Tuning a minibinder against Fasciola profilin

The target is profilin from the liver fluke Fasciola, a member of a family of small actin-binding proteins. The binder is a helical miniprotein of 86 residues.

Target sequence: MDPTRSYCPWDSRCKSLLELHPGLGALCVCDHSNIILGSAFTNPEFEGISHQNEYAARPLLLLVGSATAGKTNVTFLGDRFLVVETANQCFEAKSGKKSLFLRQTNALYLIGLSTENNGIKQHKSARREMNSIQEYFESADF

Starting binder: MLSEEEEEEELDRAIKLFEKIIRRGSPEEGFYYLVKRFRRFRGNKNLLNRLLEKAEEVFKEVLPEEEAKKYIKMAREEFEKILEEN

Predicted structure:
Amino acid sequence: MDPTRSYCPWDSRCKSLLELHPGLGALCVCDHSNIILGSAFTNPEFEGISHQNEYAARPLLLLVGSATAGKTNVTFLGDRFLVVETANQCFEAKSGKKSLFLRQTNALYLIGLSTENNGIKQHKSARREMNSIQEYFESADF
Amino acid sequence: MLSEEEEEEELDRAIKLFEKIIRRGSPEEGFYYLVKRFRRFRGNKNLLNRLLEKAEEVFKEVLPEEEAKKYIKMAREEFEKILEEN
């Protein structure tokens, strides 16, 4: 175990963003080479978002590959999601009560997860929360 | 395995994002990203050397002299650790 090997400031950034955007239960930010810059969750059912293996990054690579290939479903963190939106670099897919979001900025991929228990009764929908997070990164020139 | 052209493109993207992370965030966040990139390029000594060289140039360009020296020292230490993990 090496729990203090390095400082991970983007995990904290992702957690702060999730706290400001309660319609989402998990967030992962990576570059276009699928190097994870940070991840966080507030909903324990999405804890797997933080267990991504950096050099094996297969679940994330499969998600990005499936989205760019126009497939009708994707498997992510053990669930099979049916794709419901792919227009304008806005990817959205559903698996029961869960929703999976992928957004692409100039330098980043942003992956979000939600469930109906997270946010439908909140001020903003999960889609709006993803829009806000995307705007946060784009306004900082990412 | 990447082609030489693909390696150049990946290095360029890495350095551009590394610089943005420092400028829009902090050198500490940039340093964390750099270490992840060292690990991604593990086993490719030429690419690792080039990444370190370019990262040092970025630290010198965007940070005050004393802060740049600090992060360059830290980056060299992590670089050596990666080289020793054959």
């Amino acid at each position: 175990m090496d729990p203090t090997r390095s400082y991970c400031p983007w995990d904290s950034r992702c957690k702060s963003l999730l706290e400001l955007h309660p319609g989402l239960g998990a967030l992962c930010v990576c570059d276009h080479s699928n190097i994870i810059l940070g991840s966080a969750f507030t909903n324990p059912e999405f804890e797997g978002i933080s267990h991504q293996n950096e050099y094996a990054a297969r679940p994330l690579l499969l998600l990005v590959g499936s989205a760019t290939a126009g497939k009708t479903n994707v498997t992510f963190l053990g669930d099979r999601f049916l794709v419901v939106e792919t227009a304008n670099q806005c990817f959205e897919a559903k698996s029961g009560k869960k929703s999976l979001f992928l957004r692409q900025t100039n330098a980043l991929y942003l992956i979000g997860l939600s469930t109906e228990n997270n946010g439908i009764k909140q001020h903003k929908s999960a889609r709006r929360e993803m829009n806000s997070i995307q705007e946060y990164f784009e306004s900082a020139d990412f | 395995m990447l082609s030489e052209e693909e390696e150049e493109e990946e290095l360029d993207r890495a350095i551009k994002l590394f610089e943005k992370i420092i400028r829009r965030g902090s050198p500490e966040e940039g340093f964390y990203y750099l270490v992840k990139r060292f690990r991604r390029f593990r086993g490719n000594k030429n690419l690792l050397n080039r990444l370190l060289e370019k990262a040092e140039e970025v630290f010198k360009e965007v940070l005050p002299e004393e802060e740049a020296k600090k992060y360059i020292k830290m980056a060299r230490e992590e670089f050596e650790k990666i080289l020793e993990e054959n």

The site on profilin includes helical residues P9, W10, R13, Y136, F137 and A140, strand residues D31, L37 and L108, and loop residues S33, I35, I36, D141 and F142. The binder faces it with its first two helices.

All structures and binding effects here come from computational prediction, and none is a measurement. Each variant is compared with the parent, the best design up to that point. Mutations are always in the binder.

1. L17->I. In the first helix, L17 rests against the target's D31 and F142. The variant ranks lower and is dropped. Isoleucine keeps no steady contact with profilin. It has the same atoms as leucine but branches closer to the backbone, which probably leaves it poorly shaped to reach this surface.

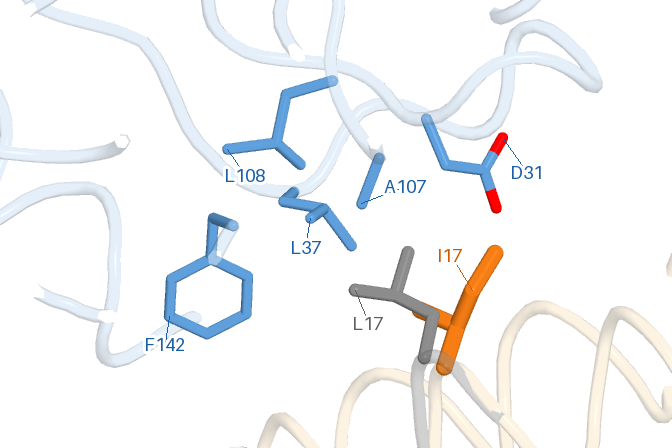
L17->I near target D31, L37 and F142, with the old side chain in gray, the new one in orange and target residues in blue. Only one of the repeated predictions is pictured each time, with dashes for its possible hydrogen bonds; the text counts only contacts that most of the models share.

2. Y32->S. This second-helix tyrosine lies against the target's Y7 and P9. The mutation is predicted to strengthen binding, and the variant becomes the parent. Serine still touches P9. Binder E28 now reaches P9 too, and binder K36 gains a hydrogen bond to the backbone of target L37, although binder R24 and E29 each lose a hydrogen bond. Removing the bulky ring may let the helix settle more comfortably.

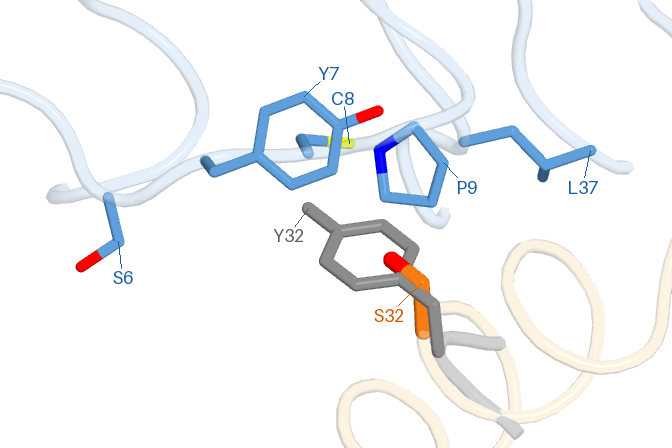
Y32->S with target Y7, P9 and L37.

3. E10->Q + E29->K. Binder E10 hydrogen-bonds to target S33, while E29 packs against target P9 and W10 and forms a salt bridge with R13. Predicted affinity falls sharply, so the parent stays. Q10 makes no lasting contact, and K29 keeps the packing without the salt bridge. A positive charge beside an arginine is a plausible cause, but the two mutations cannot be separated here.

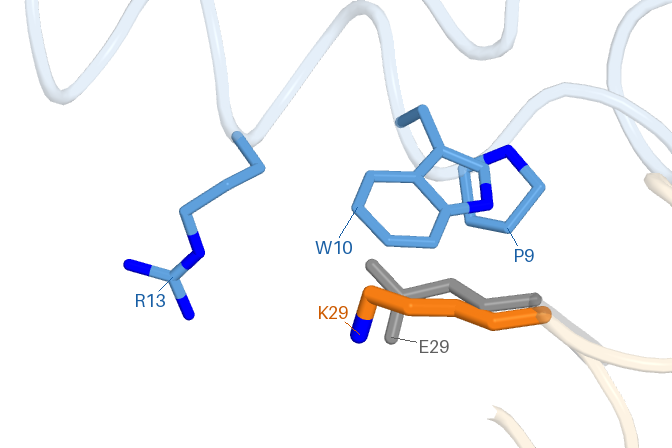
E29->K with target P9, W10 and R13.

4. K36->V. The lysine lies along target I35 and hydrogen-bonds to the backbone of I36 and L37. The calculation disfavors the swap, and lysine is kept. Valine touches target I35 and E54, but its short hydrocarbon side chain cannot donate hydrogen bonds. That loss likely outweighs a new salt bridge between binder R39 and target E54.

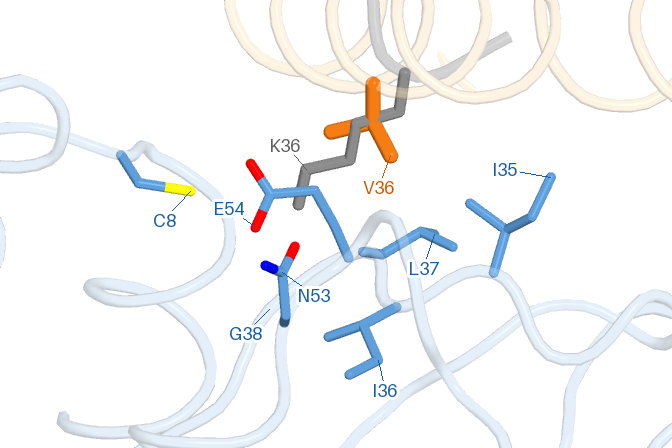
K36->V with target I35, I36, L37 and E54.

5. I21->F. The isoleucine contacts the target's aromatic W10 and F142. The ranking is about the same, and the parent is unchanged. Phenylalanine extends to target L37 and L108 as well, but binder L17 loses F142 and binder K36 loses its bond to L37. The gains and losses may simply cancel.

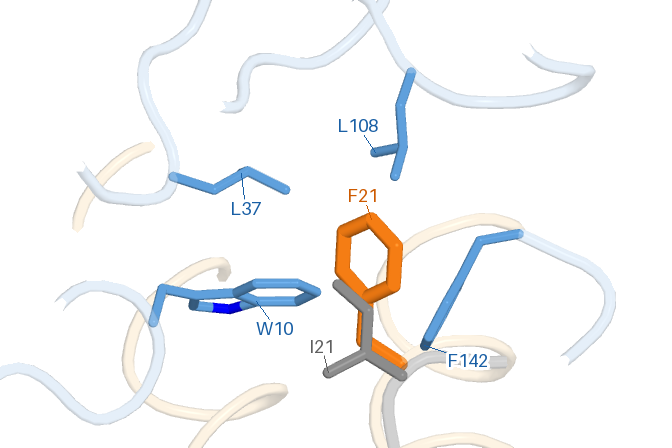
I21->F among target W10, L37, L108 and F142.

6. E28->A + E29->N. Both glutamates touch target P9, and E29 also engages W10 and R13. This pair is computed to be strongly unfavorable and is discarded. A28 has no stable contact, N29 retains only P9, and binder I21 comes away from target W10. Losing both the salt bridge and the tryptophan packing could explain the drop, though this variant alone cannot divide the blame.

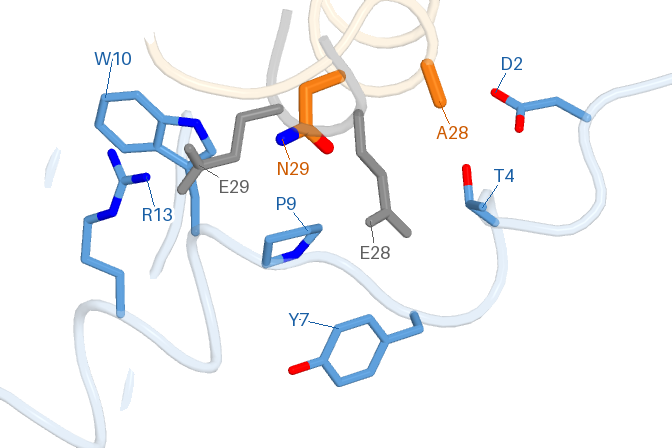
E28->A + E29->N near target P9, W10 and R13.

7. R37->A + E65->R. Binder R37 forms a salt bridge with target D31, hydrogen-bonds to S33 and leans on I35, whereas E65, in the fourth helix, has no steady contact. Predicted affinity hardly moves, and neither mutation is adopted. A37 only grazes I35, and R65 remains out of contact. The binder's own E10 and R13 pick up contacts with target S33, perhaps making up for the lost arginine.

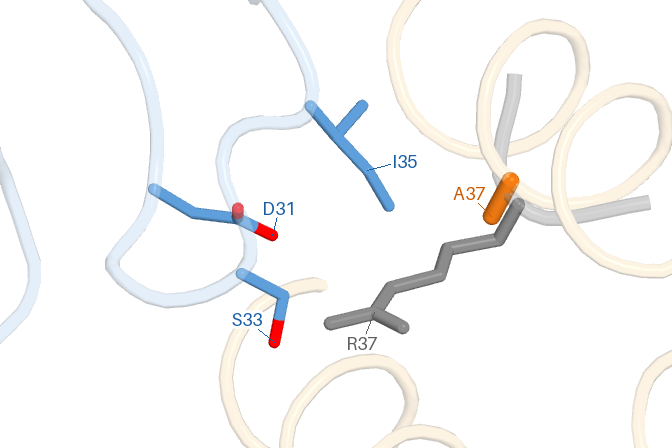
R37->A with target D31, S33 and I35.

8. E28->L + R40->Q. E28 touches target P9, and R40 packs against I35 while hydrogen-bonding to the backbone of S33. The variant ranks level with the parent, which stays. Leucine spreads across target T4, Y7 and P9, while glutamine keeps I35 but gives up the hydrogen bond. Binder K81 also comes near the like-charged target R5. These changes may offset one another, or each may matter little.

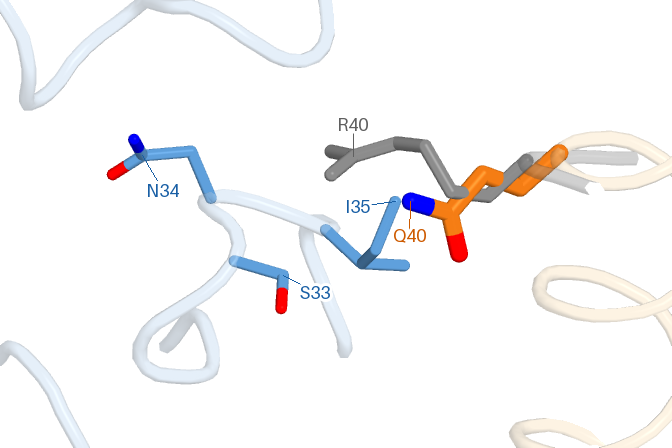
R40->Q beside target S33, N34 and I35.

9. E29->V. This time the glutamate that spans target P9, W10 and R13 changes alone. Binding is predicted to weaken greatly, and the mutation is rejected. Valine touches only W10. Elsewhere, binder I21 loses W10 and binder S32 loses P9. A short, branched side chain seems unable to hold this part of the interface together.

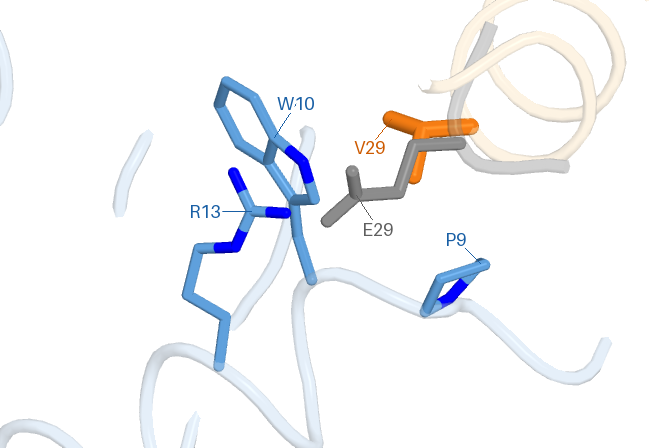
E29->V with target P9, W10 and R13.

10. E28->A. The neighboring glutamate's only steady partner is target P9. The calculation is essentially indifferent, so the parent stands. Alanine just brushes the proline, suggesting that the original contact contributes little. This points to E29->N as the costly half of variant 6.

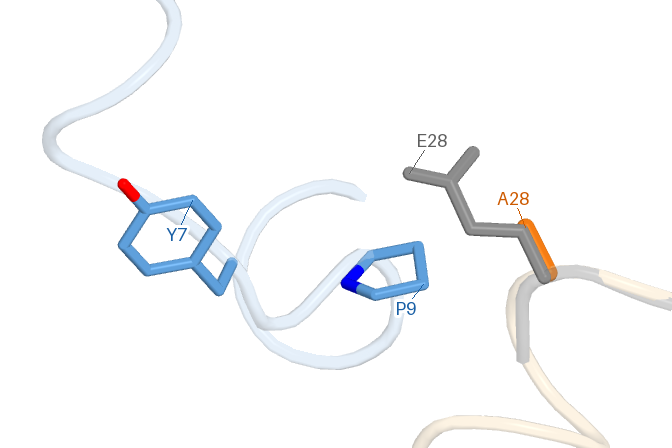
E28->A near target Y7 and P9.

11. E29->F. An aromatic ring replaces the glutamate that packs on target P9 and W10 and pairs with R13. Predicted affinity is roughly unchanged, and glutamate is retained. F29 packs against all three residues, and its backbone hydrogen-bonds to W10. The salt bridge is therefore replaceable in the model, presumably because a broad ring covers the same patch without bringing a repelling charge.

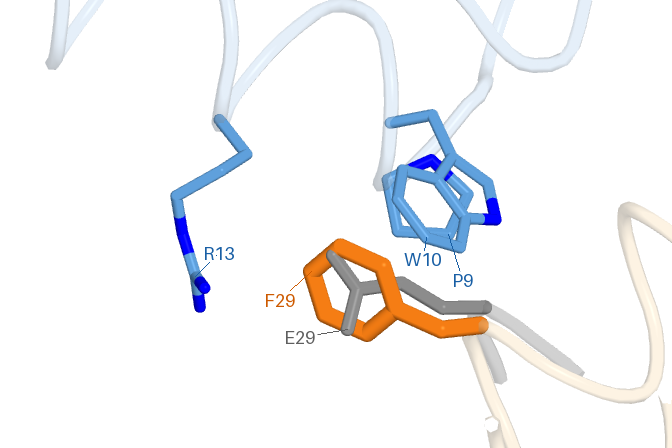
E29->F with target P9, W10 and R13.

12. K20->V. This lysine hydrogen-bonds to the backbone of target D141 and rests on F142. The mutation is computed to be about neutral and is not carried forward. Valine keeps F142, and binder L17 gains a contact with target L108. The hydrogen bond at the end of the target chain appears to be expendable.

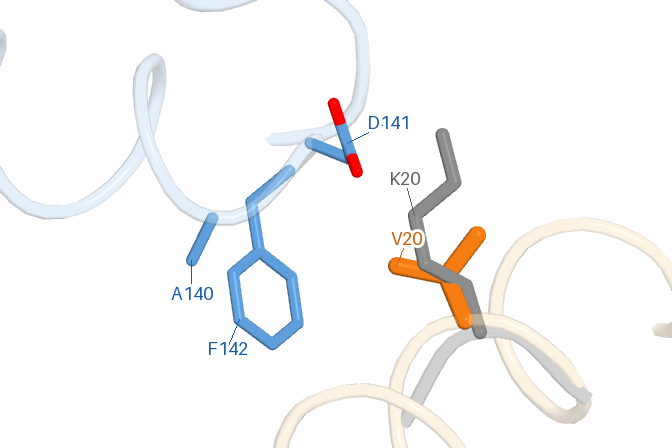
K20->V with target A140, D141 and F142.

13. E29->N. A shorter, uncharged amide takes the place of the glutamate contacting target P9, W10 and R13. The variant ranks far lower and is set aside. Asparagine touches P9 and hydrogen-bonds to its backbone, but loses W10 and R13, and the binder shifts on the target. This mutation alone produces a drop like that of variant 6, probably because it offers neither the charge of glutamate nor the coverage of phenylalanine.

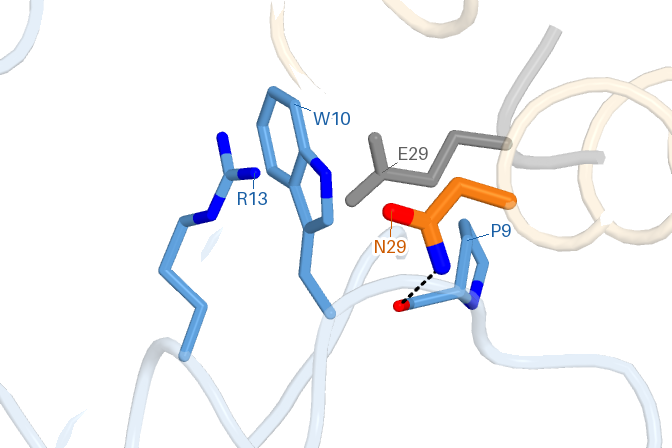
E29->N with target P9, W10 and R13.

14. I21->F + E29->R. I21 touches target W10 and F142, and E29 sits against P9, W10 and R13. The combination is disfavored by the calculation, leaving the parent in place. F21 again adds target L37 and L108. R29 keeps P9 and W10, with a backbone hydrogen bond to the latter, but puts positive charge near target R13. Since I21->F alone is neutral, that repulsion is the likely cost.

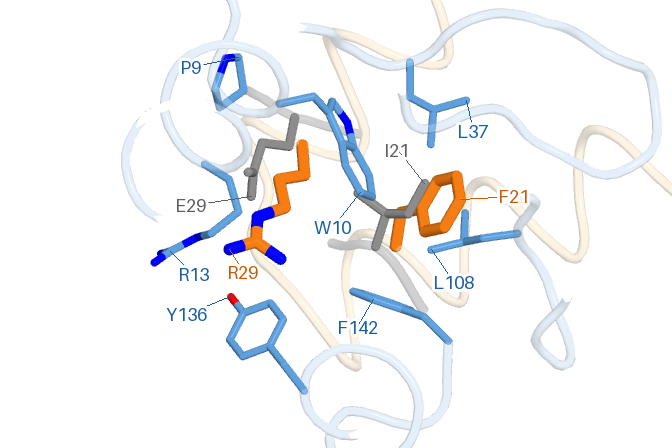
I21->F + E29->R with target P9, W10, R13, L37, L108 and F142.

15. I21->S + R24->H. Both original residues contact target F142, and I21 also meets W10. The ranking shows no clear change, and the parent is kept. Serine scarcely reaches either ring. Histidine packs against target A140 and F142 and hydrogen-bonds to the A140 backbone, while binder L17 gains target L37 and L108. The neighbors may be compensating for the smaller residue at position 21.

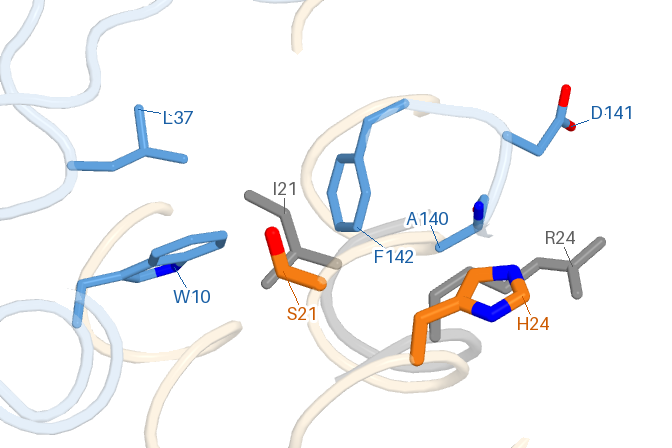
I21->S + R24->H with target W10, L37, A140 and F142.

16. K36->F. Phenylalanine replaces the lysine that packs on target I35 and bonds to the backbone of I36 and L37. Predicted affinity falls, so lysine stays. The ring touches all three residues but makes neither hydrogen bond. With both a small and a large hydrophobic replacement disfavored, the lysine's polar tip looks like the feature that matters.

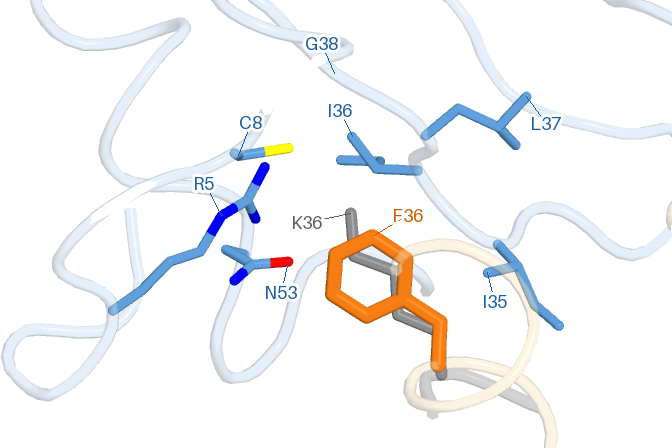
K36->F with target I35, I36 and L37.

17. R24->Q + G25->F. At the end of the first helix, R24 rests on target F142, and G25 makes only glancing contact with target R13. The pair is computed to be favorable and becomes the new parent. Q24 touches target A140 and F142, while F25 nestles among W10, R13, Y136, F137, A140 and F142. Filling this largely aromatic hollow, which glycine leaves open, is a likely source of the gain, though neither mutation is tested alone.

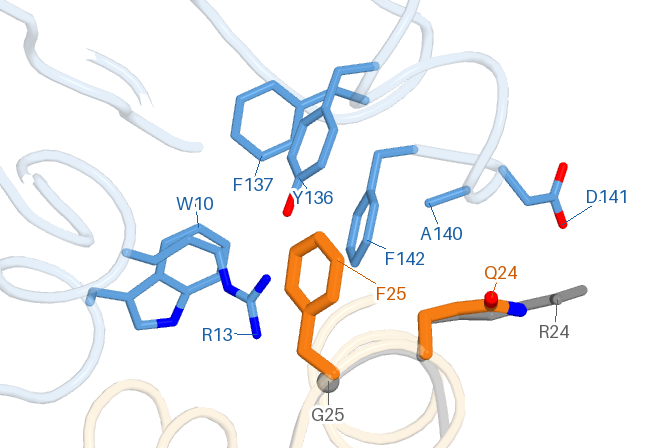
R24->Q + G25->F with target W10, R13, Y136, F137, A140 and F142.

18. I21->V + Q24->R. In the new parent, I21 contacts target W10 and F142, and Q24 contacts A140 and F142. Predicted binding stays about the same, so neither mutation is kept. Valine preserves both aromatic contacts, and the restored arginine touches F142 and forms a salt bridge with target D141. The earlier gain survives without glutamine, which supports F25 as its main source.

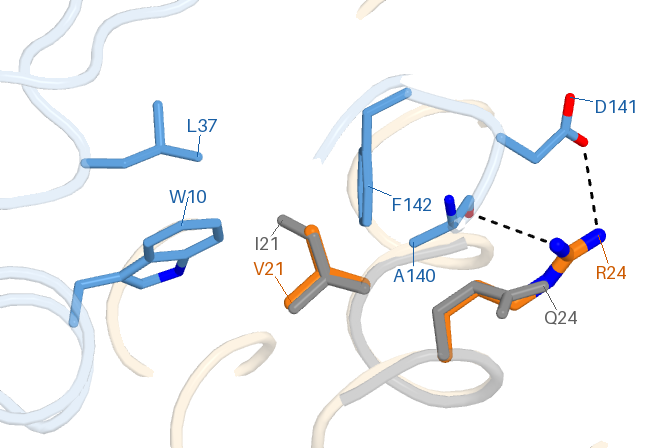
I21->V + Q24->R with target W10, A140, D141 and F142.

19. E78->K. This fourth-helix glutamate has no steady contact with profilin. The variant ranks alongside the parent and is not adopted. Lysine finds no partner either, as might be expected for a charge reversal outside the interface.

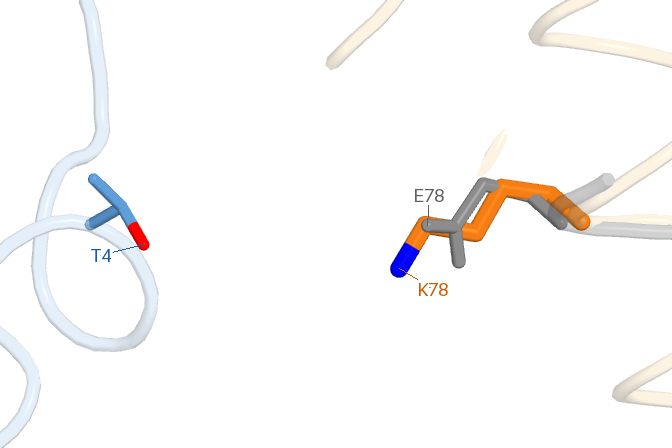
E78->K with target T4.

The best design overall is variant 17, which carries R24->Q + G25->F + Y32->S. It ranks higher than the starting binder, and its interface is predicted with confidence.

Final binder: MLSEEEEEEELDRAIKLFEKIIRQFSPEEGFSYLVKRFRRFRGNKNLLNRLLEKAEEVFKEVLPEEEAKKYIKMAREEFEKILEEN

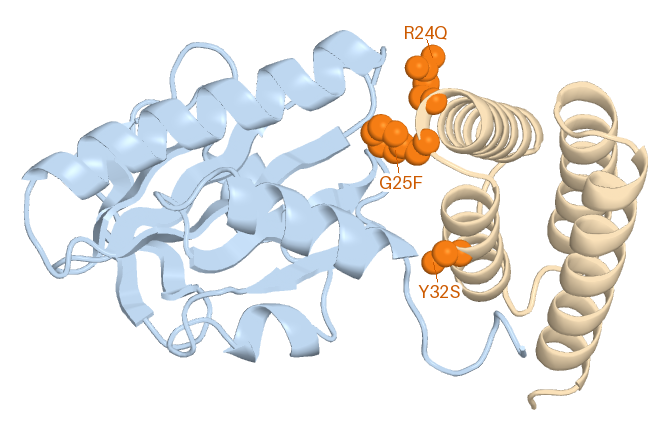
The final complex, with the target in pale blue, the binder in pale orange and side chains that differ from the start as orange spheres.

What does this profilin want from a binder? On the first helix, the predictions favor an aromatic side chain at position 25, filling the hollow around target W10, Y136, F137 and F142, and leucine over isoleucine at 17. Binder positions 20, 21 and 24 also meet target F142 but tolerate varied side chains.

On the second helix, they favor a residue at 29 that spans target P9, W10 and R13: glutamate through packing and charge, or phenylalanine through packing over the whole patch. They also favor serine over tyrosine at 32, and a lysine at 36 that can hydrogen-bond to the target backbone at I36 and L37. Binder Y33, never mutated, contacts target D31, I35 and L37. Binder R37 and R40 add polar contacts around target D31 and S33, although each is replaced in a double mutant at no net predicted cost.

The calculations argue most strongly against short side chains at binder position 29, and also against positive charge there or hydrophobic replacements at 36. Extra contacts alone, as at positions 21 and 28, are not enough to raise predicted affinity.